Researcher: The target is a YunG family protein from Streptomyces, possibly just one domain of it, and the binder is a 63-residue minibinder.

The target sequence is: MLAPVTITWNLLDLDRALRASWAADTSSPDYQTEWVPDNPAWGHCDITALIVNDLFGGDLVVGEVHLDGEQHGYHWWNRLPNGVELDLTREQFLRGELVGAARVVERPPGPLPRRWDEYLLLRTRVAARLGELPEPA

The starting binder is: MKIKIGDVDIEIEETDDDENKIIISIRYNDEGPRIYVKIRNKGKTEDEIREIILSVILLIITR

Predicted starting complex, target first:
């Protein structure tokens, strides 16, 4: 049973809070030099998926990003417990990137070895906008 | 299928890919970023699919 955190927001509130919280300092170090305010989701798919997983449970999904026949990294999103896939960062891809080879990944427990500082910062910003967030399961 | 609830536009489309997917794309104020939701409908009855679609819509618009 989850802690008694009362949620007063919906998915649109979450999307708005995320978009307002995404910044250069939370974007992936591999992509930060390309981050611009007009594409705030850029470099945020992994830590956004972690926060969505905190809130809704389920699994992570990872796919390969391809542009012009070359792989240009990975894209992360969510599969919710009811099997619905949710992707809040797919619009970051403005150059015709294709995402394929998707597979489901169970969220590892505890702090992750990469992106954890950015995840904590983003989570703090989202909580400041939405109120206290449920702890990860 | 297209649904408008307040300032929220919801578009529901079936794709012709190998999994018979339903894609729900959501945006607010006719422009702005799209949220994508994908439902794999293979092996599901029409009633199950309607319940899943309704649950997505409720997640979007209710608190």
């Amino acid at each position: 049973m989850l802690a008694p955190v009362t949620i007063t927001w919906n998915l649109l509130d979450l999307d708005r809070a995320l978009r307002a919280s995404w910044a250069a300092d939370t974007s992936s170090p591999d992509y930060q030099t390309e981050w611009v305010p007009d594409n705030p989701a850029w470099g945020h798919c992994d830590i956004t998926a972690l926060i969505v997983n905190d809130l809704f449970g389920g699994d992570l999904v990872v796919g390969e990003v391809h542009l012009d026949g070359e792989q240009h990294g990975y894209h992360w999103w969510n599969r919710l417990p009811n099997g619905v896939e949710l992707d809040l960062t797919r619009e970051q891809f403005l150059r015709g990137e294709l995402v394929g080879a998707a597979r489901v990944v169970e969220r590892p427990p505890g702090p992750l070895p990469r992106r954890w500082d950015e995840y904590l910062l983003l989570r703090t910003r989202v909580a400041a906008r939405l109120g206290e967030l449920p702890e990860p399961a | 299928m297209k649904i408008k609830i307040g300032d929220v536009d919801i578009e529901i489309e079936e794709t012709d890919d190998d999994e018979n997917k339903i894609i729900i794309s959501i945006r607010y104020n006719d422009e702005g970023p799209r949220i994508y939701v994908k439902i794999r409908n293979k092996g599901k009855t029409e009633d199950e699919i309607r319940e899943i679609i309704l649950s997505v819509i409720l997640l979007i618009i209710t608190r």

What does the site look like?

Modeller: One side is the target's loop and helix from Thr8 to Arg19, which the binder meets with its own helix and loops. The other runs from the target's Val84 to Glu91, where the binder's fourth strand pairs with a target strand. All structures and binding effects here are computed estimates that await experimental confirmation.

Researcher: Does mutating the binder's Tyr28 to Asn, Ile35 to Met and Arg63 to Lys improve binding, or is it a liability?

Modeller: It's a predicted liability, with no reliable pose. Tyr28 had hydrogen-bonded to the target's Asp15, Ile35 lay against its Leu88, and Arg63 formed a salt bridge with its Asp13. Disturbing these together may be too much.

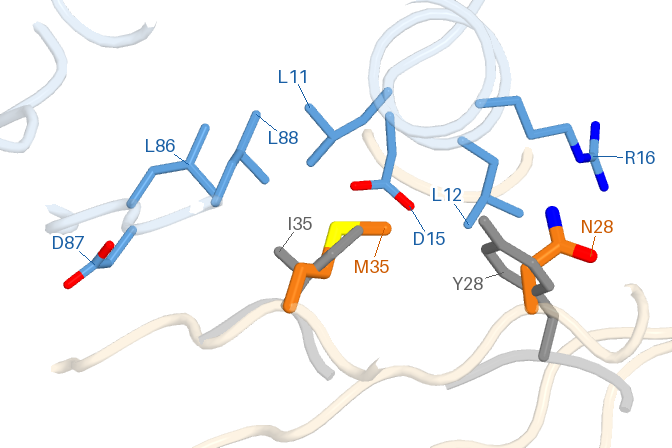
Ile35 to Met and Tyr28 to Asn near the target's Leu12, Asp15 and Leu88, with old side chains gray, new ones orange and target residues blue. Only one of the repeated predictions is pictured each time, with dashes for its possible hydrogen bonds; a bond that most other predictions lack is treated as absent in the text.

Researcher: Is a design with Pro33 to Val, Lys38 to Asp and Arg63 to Gln worth pursuing?

Modeller: No, it's predicted to bind far worse, and its placement is uncertain. Pro33 had touched the target's Arg19. The other mutations remove the positive charges paired with the target's Glu85 and Asp13, a plausible cost.

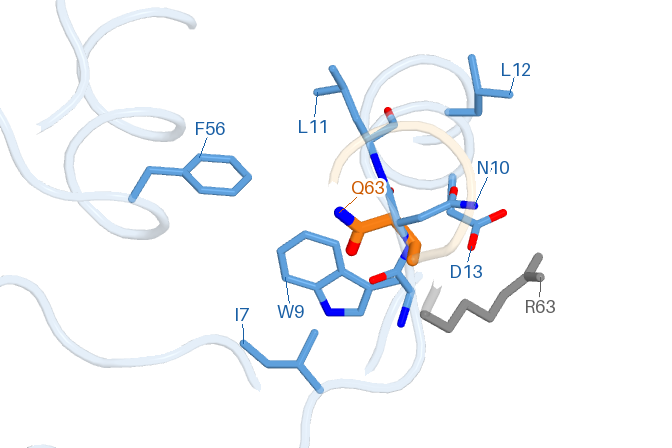
Arg63 to Gln, laid onto the earlier pose, near the target's Trp9, Asn10 and Asp13.

Researcher: How would Tyr36 to Phe, Ile60 to Val and Arg63 to Phe fare?

Modeller: Likely better than the start, so this becomes the best design so far. Phe36 and Val60 preserve their predecessors' contacts. Phe63 gives up the salt bridge but lies along the target's Ile7 to Asn10, and the binder's Ile35 now reaches the target's Leu11. The added nonpolar contact may help.

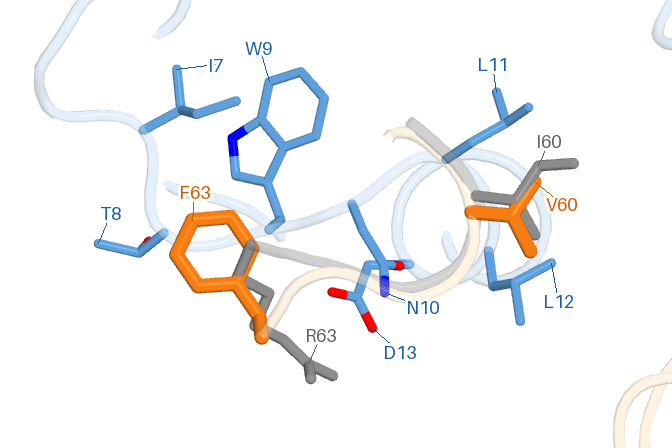
Arg63 to Phe and Ile60 to Val beside the target's Ile7 to Asp13.

Researcher: True or false: taking that design and mutating Phe36 to Tyr, Arg40 to Tyr and Leu59 to Ser weakens binding.

Modeller: True, in the prediction. Tyr36 keeps the same contacts, and Tyr40 replaces a salt bridge to the target's Glu85 with a hydrogen bond. Ser59 retains backbone bonding to the target's Leu11 but loses the hydrophobic contact with it, my main suspect.

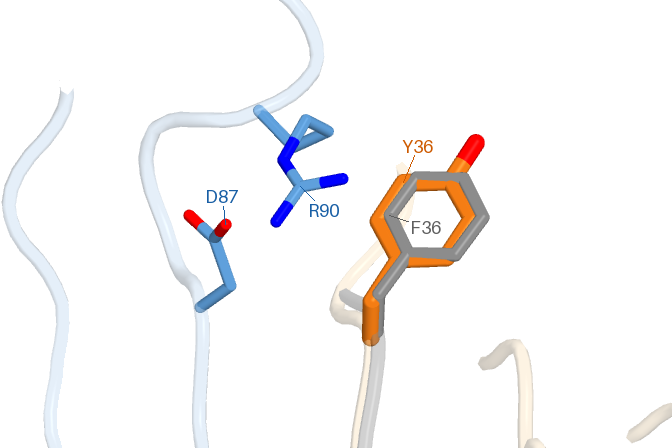
Phe36 to Tyr beside the target's Asp87 and Arg90.

Researcher: Do Val8 to Phe, Val56 to Trp and Thr62 to Tyr help or hurt?

Modeller: They're a large predicted liability, leaving no trustworthy pose. The binder's Val8 had only grazed the target's Leu12, its Val56 rested on the target's Val84, and Thr62's backbone bonded to the target's Asn10. Aromatic rings may crowd those spaces.

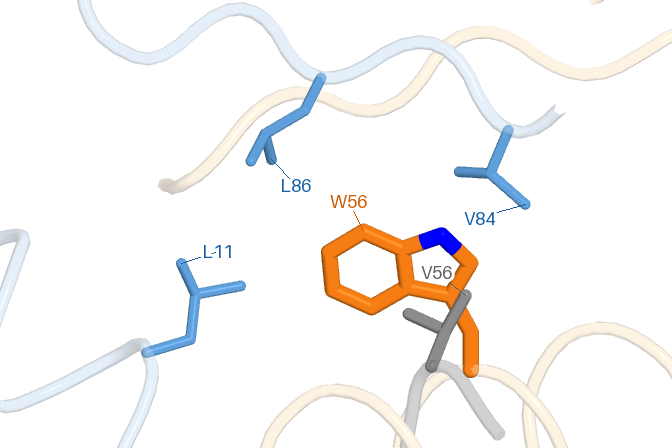
Val56 to Trp near the target's Leu11, Val84 and Leu86.

Researcher: Is Ile35 to Val with Arg40 to Ala and Leu59 to Val worth pursuing?

Modeller: No, modelled binding is far worse, with no dependable placement. Ile35 and Leu59 both touched the target's Leu11, so shortening them may hollow out that hydrophobic patch. Alanine also cannot keep Arg40's salt bridge.

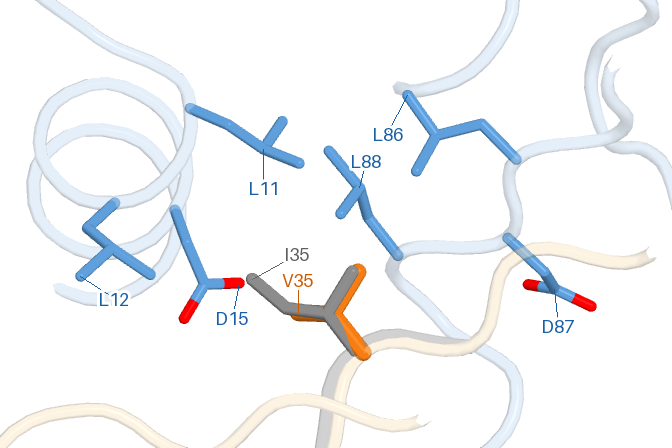
Ile35 to Val, laid onto the earlier pose, near the target's Leu11, Asp15 and Leu88.

Researcher: How would Ile26 to Val, Ser55 to Arg and Val60 to Asp compare with the best design so far?

Modeller: Likely worse. None holds a consistent contact, though the first two positions had little to lose. Val60 had lain against the target's Leu12, a poor neighbour for a charge. The helix appears to shift, with the binder's Ile57 taking over Leu59's backbone bonding to the target's Leu11.

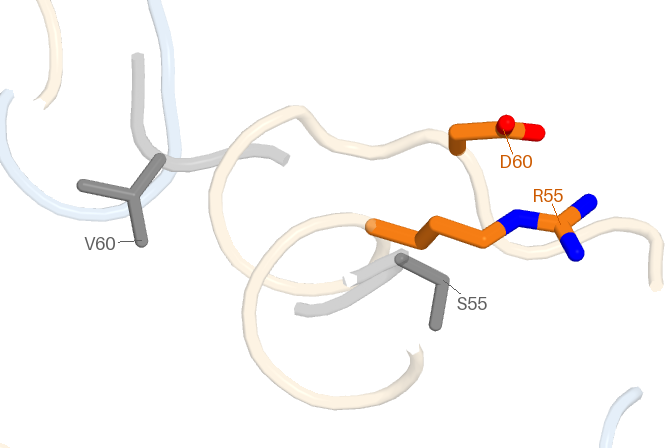
Val60 to Asp and Ser55 to Arg, with the old binder laid onto the new pose and no target residue close enough to draw.

Researcher: True or false: Lys38 to Glu, Ser55 to Ala and Leu59 to Ile make a weaker binder.

Modeller: True, as modelled. Glu38 keeps the strand pairing and gains a salt bridge to the target's Arg90, but sets a negative charge beside its Glu85, which may outweigh the gain. Ile59 still touches the target's Leu11, while Ala55 loses a marginal contact.

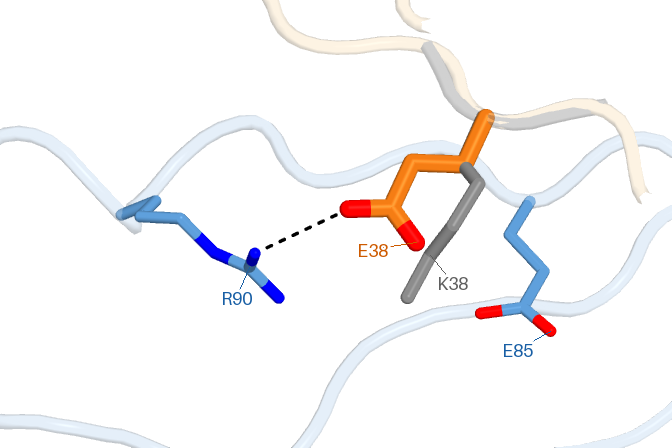
Lys38 to Glu with the target's Glu85 and Arg90.

Researcher: Are Val37 to Gln, Lys38 to Leu and Phe63 to Val an improvement or a liability?

Modeller: A large predicted liability, and no pose is convincing. Val37 had brushed the target's Val84 to Leu86, where polar glutamine may fit poorly. Leucine cannot form Lys38's salt bridge, and valine offers the target's loop less surface than Phe63.

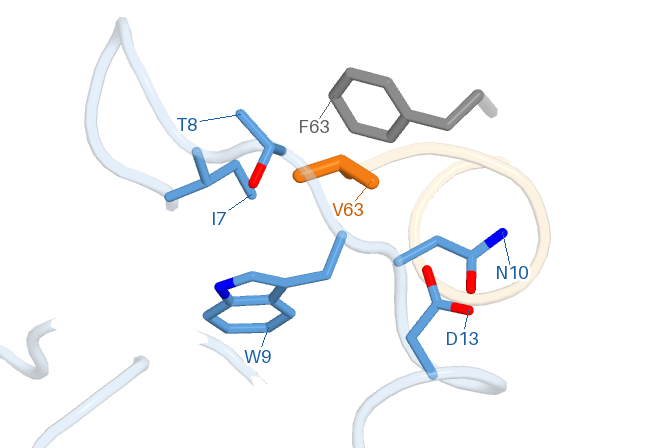
Phe63 to Val, laid onto the earlier pose, beside the target's Ile7 to Asn10 and Asp13.

Researcher: Is the design with Tyr28 to Phe, Ile61 to Leu and Phe63 to Arg worth pursuing?

Modeller: No, it's expected to bind worse. Lacking the hydroxyl, Phe28 loses the hydrogen bond to the target's Asp15 and keeps only the contact with its Leu12, which may explain the drop. Arg63 touches just the target's Trp9, and position 61 remains peripheral.

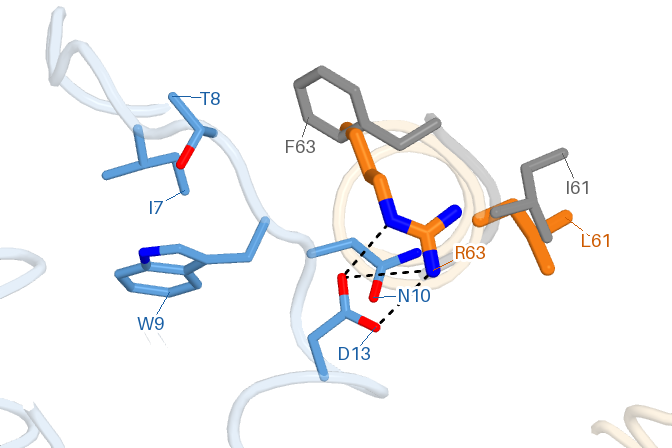
Phe63 to Arg and Ile61 to Leu near the target's Trp9, Asn10 and Asp13.

Researcher: What about Pro33 to Ser, Arg40 to Phe and Phe63 to Arg?

Modeller: Likely better, and this becomes the best design so far. Ser33 adds a hydrogen bond to the target's Arg19, and Phe40 rests against its Glu85 in place of the salt bridge. Arg63 now lies along the target's loop and pairs with its Asp13, despite its Arg16 nearby. That same mutation was in the previous design, so context seems to matter.

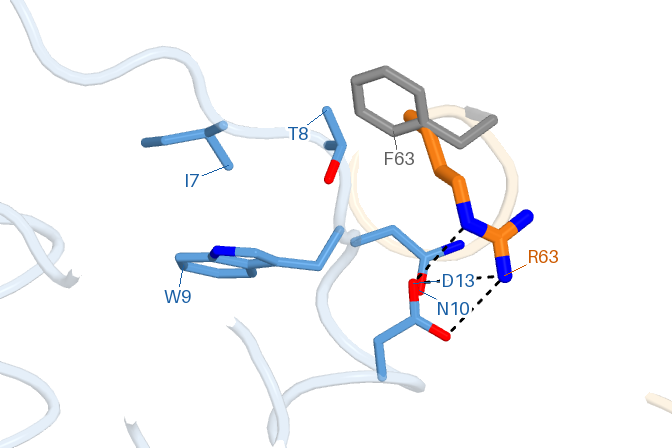
Phe63 to Arg beside the target's Thr8, Trp9, Asn10 and Asp13.

Researcher: True or false: adding Ile35 to Ala, Lys38 to Pro and Arg63 to Lys weakens that design.

Modeller: True, predicted binding is much weaker and the pose unresolved. Alanine would leave a gap by the target's Leu11 and Leu88. Proline lacks both Lys38's charge and a backbone NH for pairing with the target's Glu85. Lys63 at least stays positive.

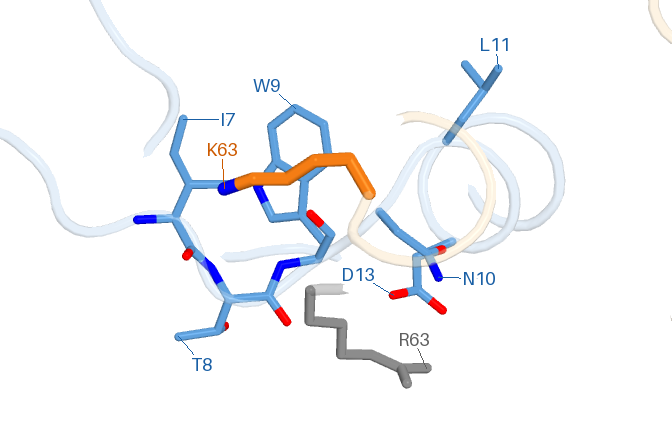
Arg63 to Lys, laid onto the earlier pose, near the target's Trp9, Asn10 and Asp13.

Researcher: Do Ser33 to Asp, Ile35 to Arg and Val37 to Phe improve binding?

Modeller: They're a large predicted liability. Asp33 loses hold of the target's Arg19, and Arg35 leaves the hydrophobic patch to sit near that like charge. Phe37 takes over the patch, but the binder's backbone bonds to the target's Glu85, Asp87 and Glu91 vanish. Filling the patch apparently cannot make up for losing the strand pairing.

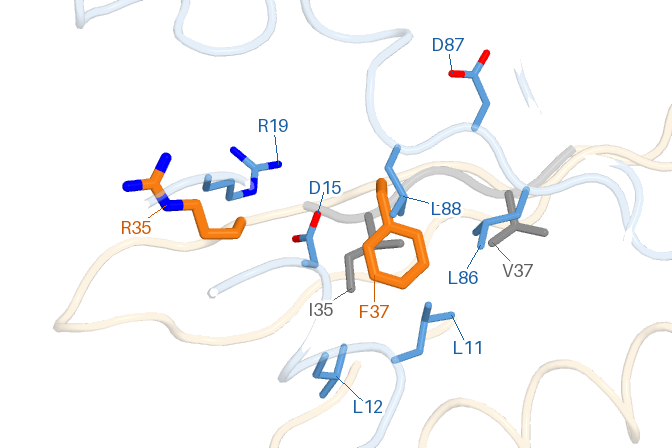
Val37 to Phe and Ile35 to Arg, with the old binder laid onto the new pose, near the target's Leu11, Arg19 and Leu88.

Researcher: Is Phe40 to Leu with Val56 to Ile and Arg63 to Leu worth pursuing?

Modeller: No, computed binding is worse. Ile56 makes firmer contact with the target's Val84, but Leu40 lets go of its Glu85, and Leu63 loses the salt bridge and most of the loop contact. Those losses probably dominate.

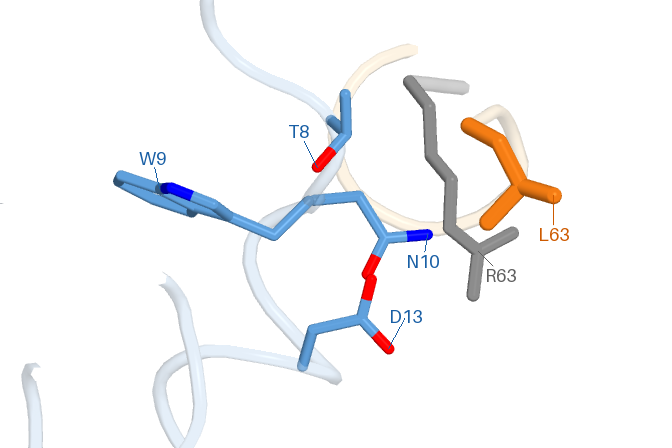
Arg63 to Leu near the target's Thr8, Trp9, Asn10 and Asp13.

Researcher: How would Ile26 to Gln, Leu59 to Phe and Ile61 to Val fare?

Modeller: Likely far worse, and the contacts don't explain so large a drop. Phe59 still touches the target's Leu11 and Phe56, and the other two stay peripheral. Elsewhere, the binder's Tyr28 and Ser33 sit less snugly against the target's helix.

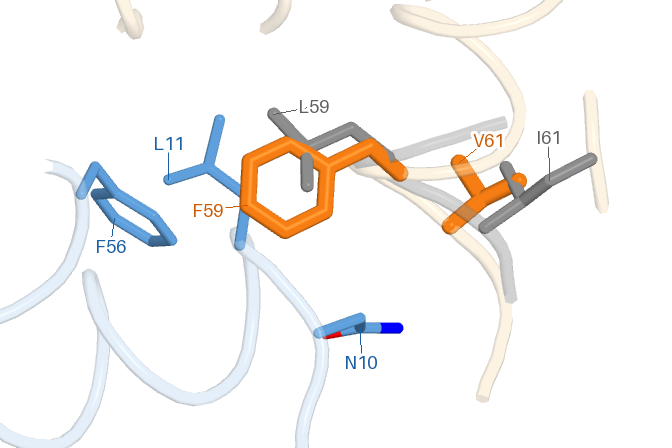
Leu59 to Phe and Ile61 to Val near the target's Asn10, Leu11 and Phe56.

Researcher: True or false: Ile52 to Leu, Ile61 to Leu and Thr62 to Glu make a weaker binder.

Modeller: False, it's predicted to be stronger and becomes the best design so far. Leu52 settles against the target's Asn82 and Val84, which Ile52 scarcely reached, and the binder's Ile39 and Val56 also close on that valine. Leu61 gains a backbone bond to the target's Asn10, while Glu62 stays marginal. Better burial of the target's Val84 is a plausible reason.

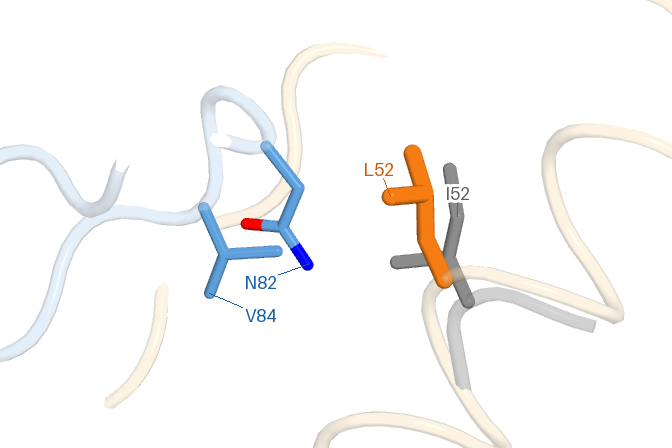
Ile52 to Leu beside the target's Asn82 and Val84.

Researcher: From there, do Ile26 to Phe, Phe36 to Pro and Leu59 to Met help or hurt?

Modeller: Neither; the prediction is about neutral, so they aren't kept. Phe26 makes no lasting contact. Pro36 loses backbone bonding to the target's Asp87 and contact with its Arg90, while flexible Met59 keeps leucine's contacts and also reaches the target's Leu80. Gains and losses may cancel.

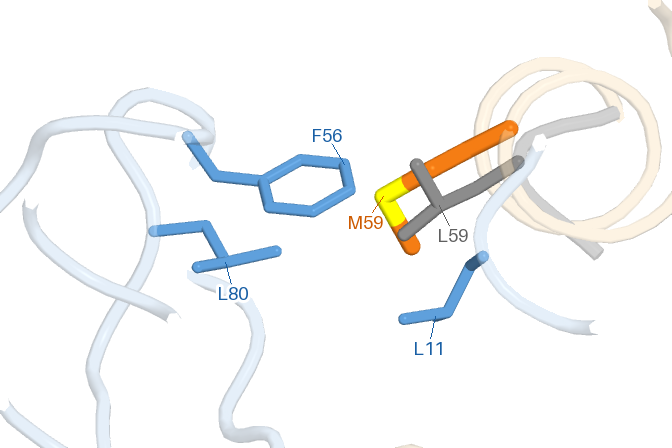
Leu59 to Met among the target's Leu11, Phe56 and Leu80.

Researcher: Is Phe36 to Tyr with Ser55 to Glu and Val56 to Leu worth pursuing?

Modeller: Not for binding, which is predicted to be about unchanged. Tyr36 keeps phenylalanine's contacts, and Glu55 hydrogen-bonds to the target's Asn82 as serine did. Leu56 leaves the target's Val84, while the binder's Val60 gains contact with the target's Leu11.

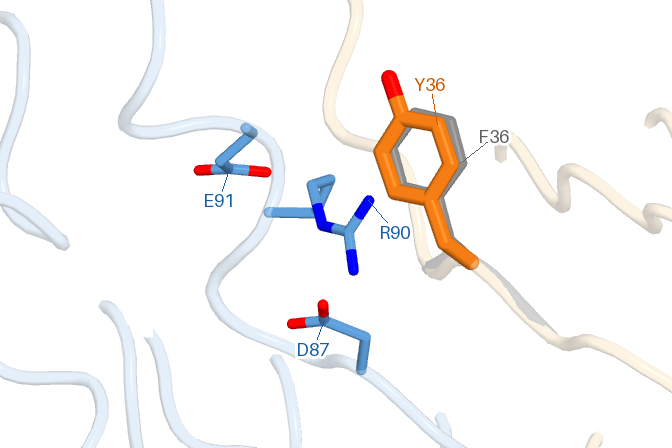
Phe36 to Tyr near the target's Asp87, Arg90 and Glu91.

Researcher: Which design comes out best overall?

Modeller: The one that introduced Leu52, Leu61 and Glu62, carrying forward Ser33, Phe36, Phe40 and Val60, with Arg63 restored. It's predicted to bind far better than the start, with a confidently modelled interface.

Its sequence is: MKIKIGDVDIEIEETDDDENKIIISIRYNDEGSRIFVKIFNKGKTEDEIRELILSVILLVLER

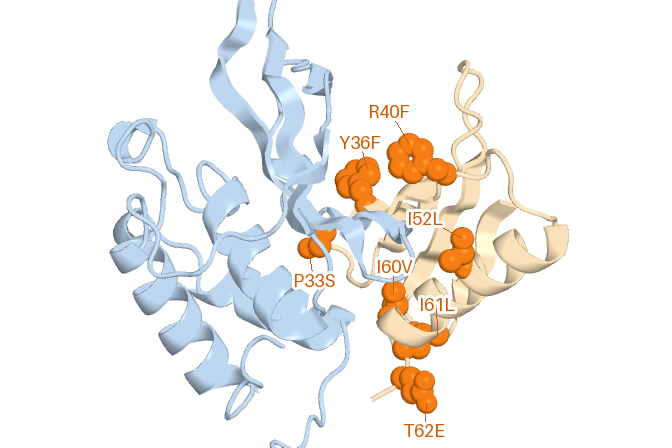
The final complex, with the target pale blue, the binder pale orange and side chains that differ from the start as orange spheres.

Researcher: So what does this target want from a binder?

Modeller: The predictions favor a strand paired with the target's Glu85 and Asp87, flanked by closely fitted hydrophobic side chains. On the binder, that means Ile35 and Leu or Met at 59 against the target's Leu11, Val60 against its Leu12, and Ile39, Leu52 and Val56 around its Val84.

At the edges, they favor the binder's Tyr28 and Ser33 hydrogen-bonding to the target's Asp15 and Arg19, Lys38 and Phe40 beside its Glu85, and a large residue at 63, Arg or Phe, along its Thr8 to Asn10. Binder position 36 seems tolerant.

They disfavor shrinking binder residues 35 or 59, charges at 35 or 60, acids at 38, bulky rings at 56 or 59, and displacing the paired strand. Because the mutations always come in groups, these preferences remain inferences.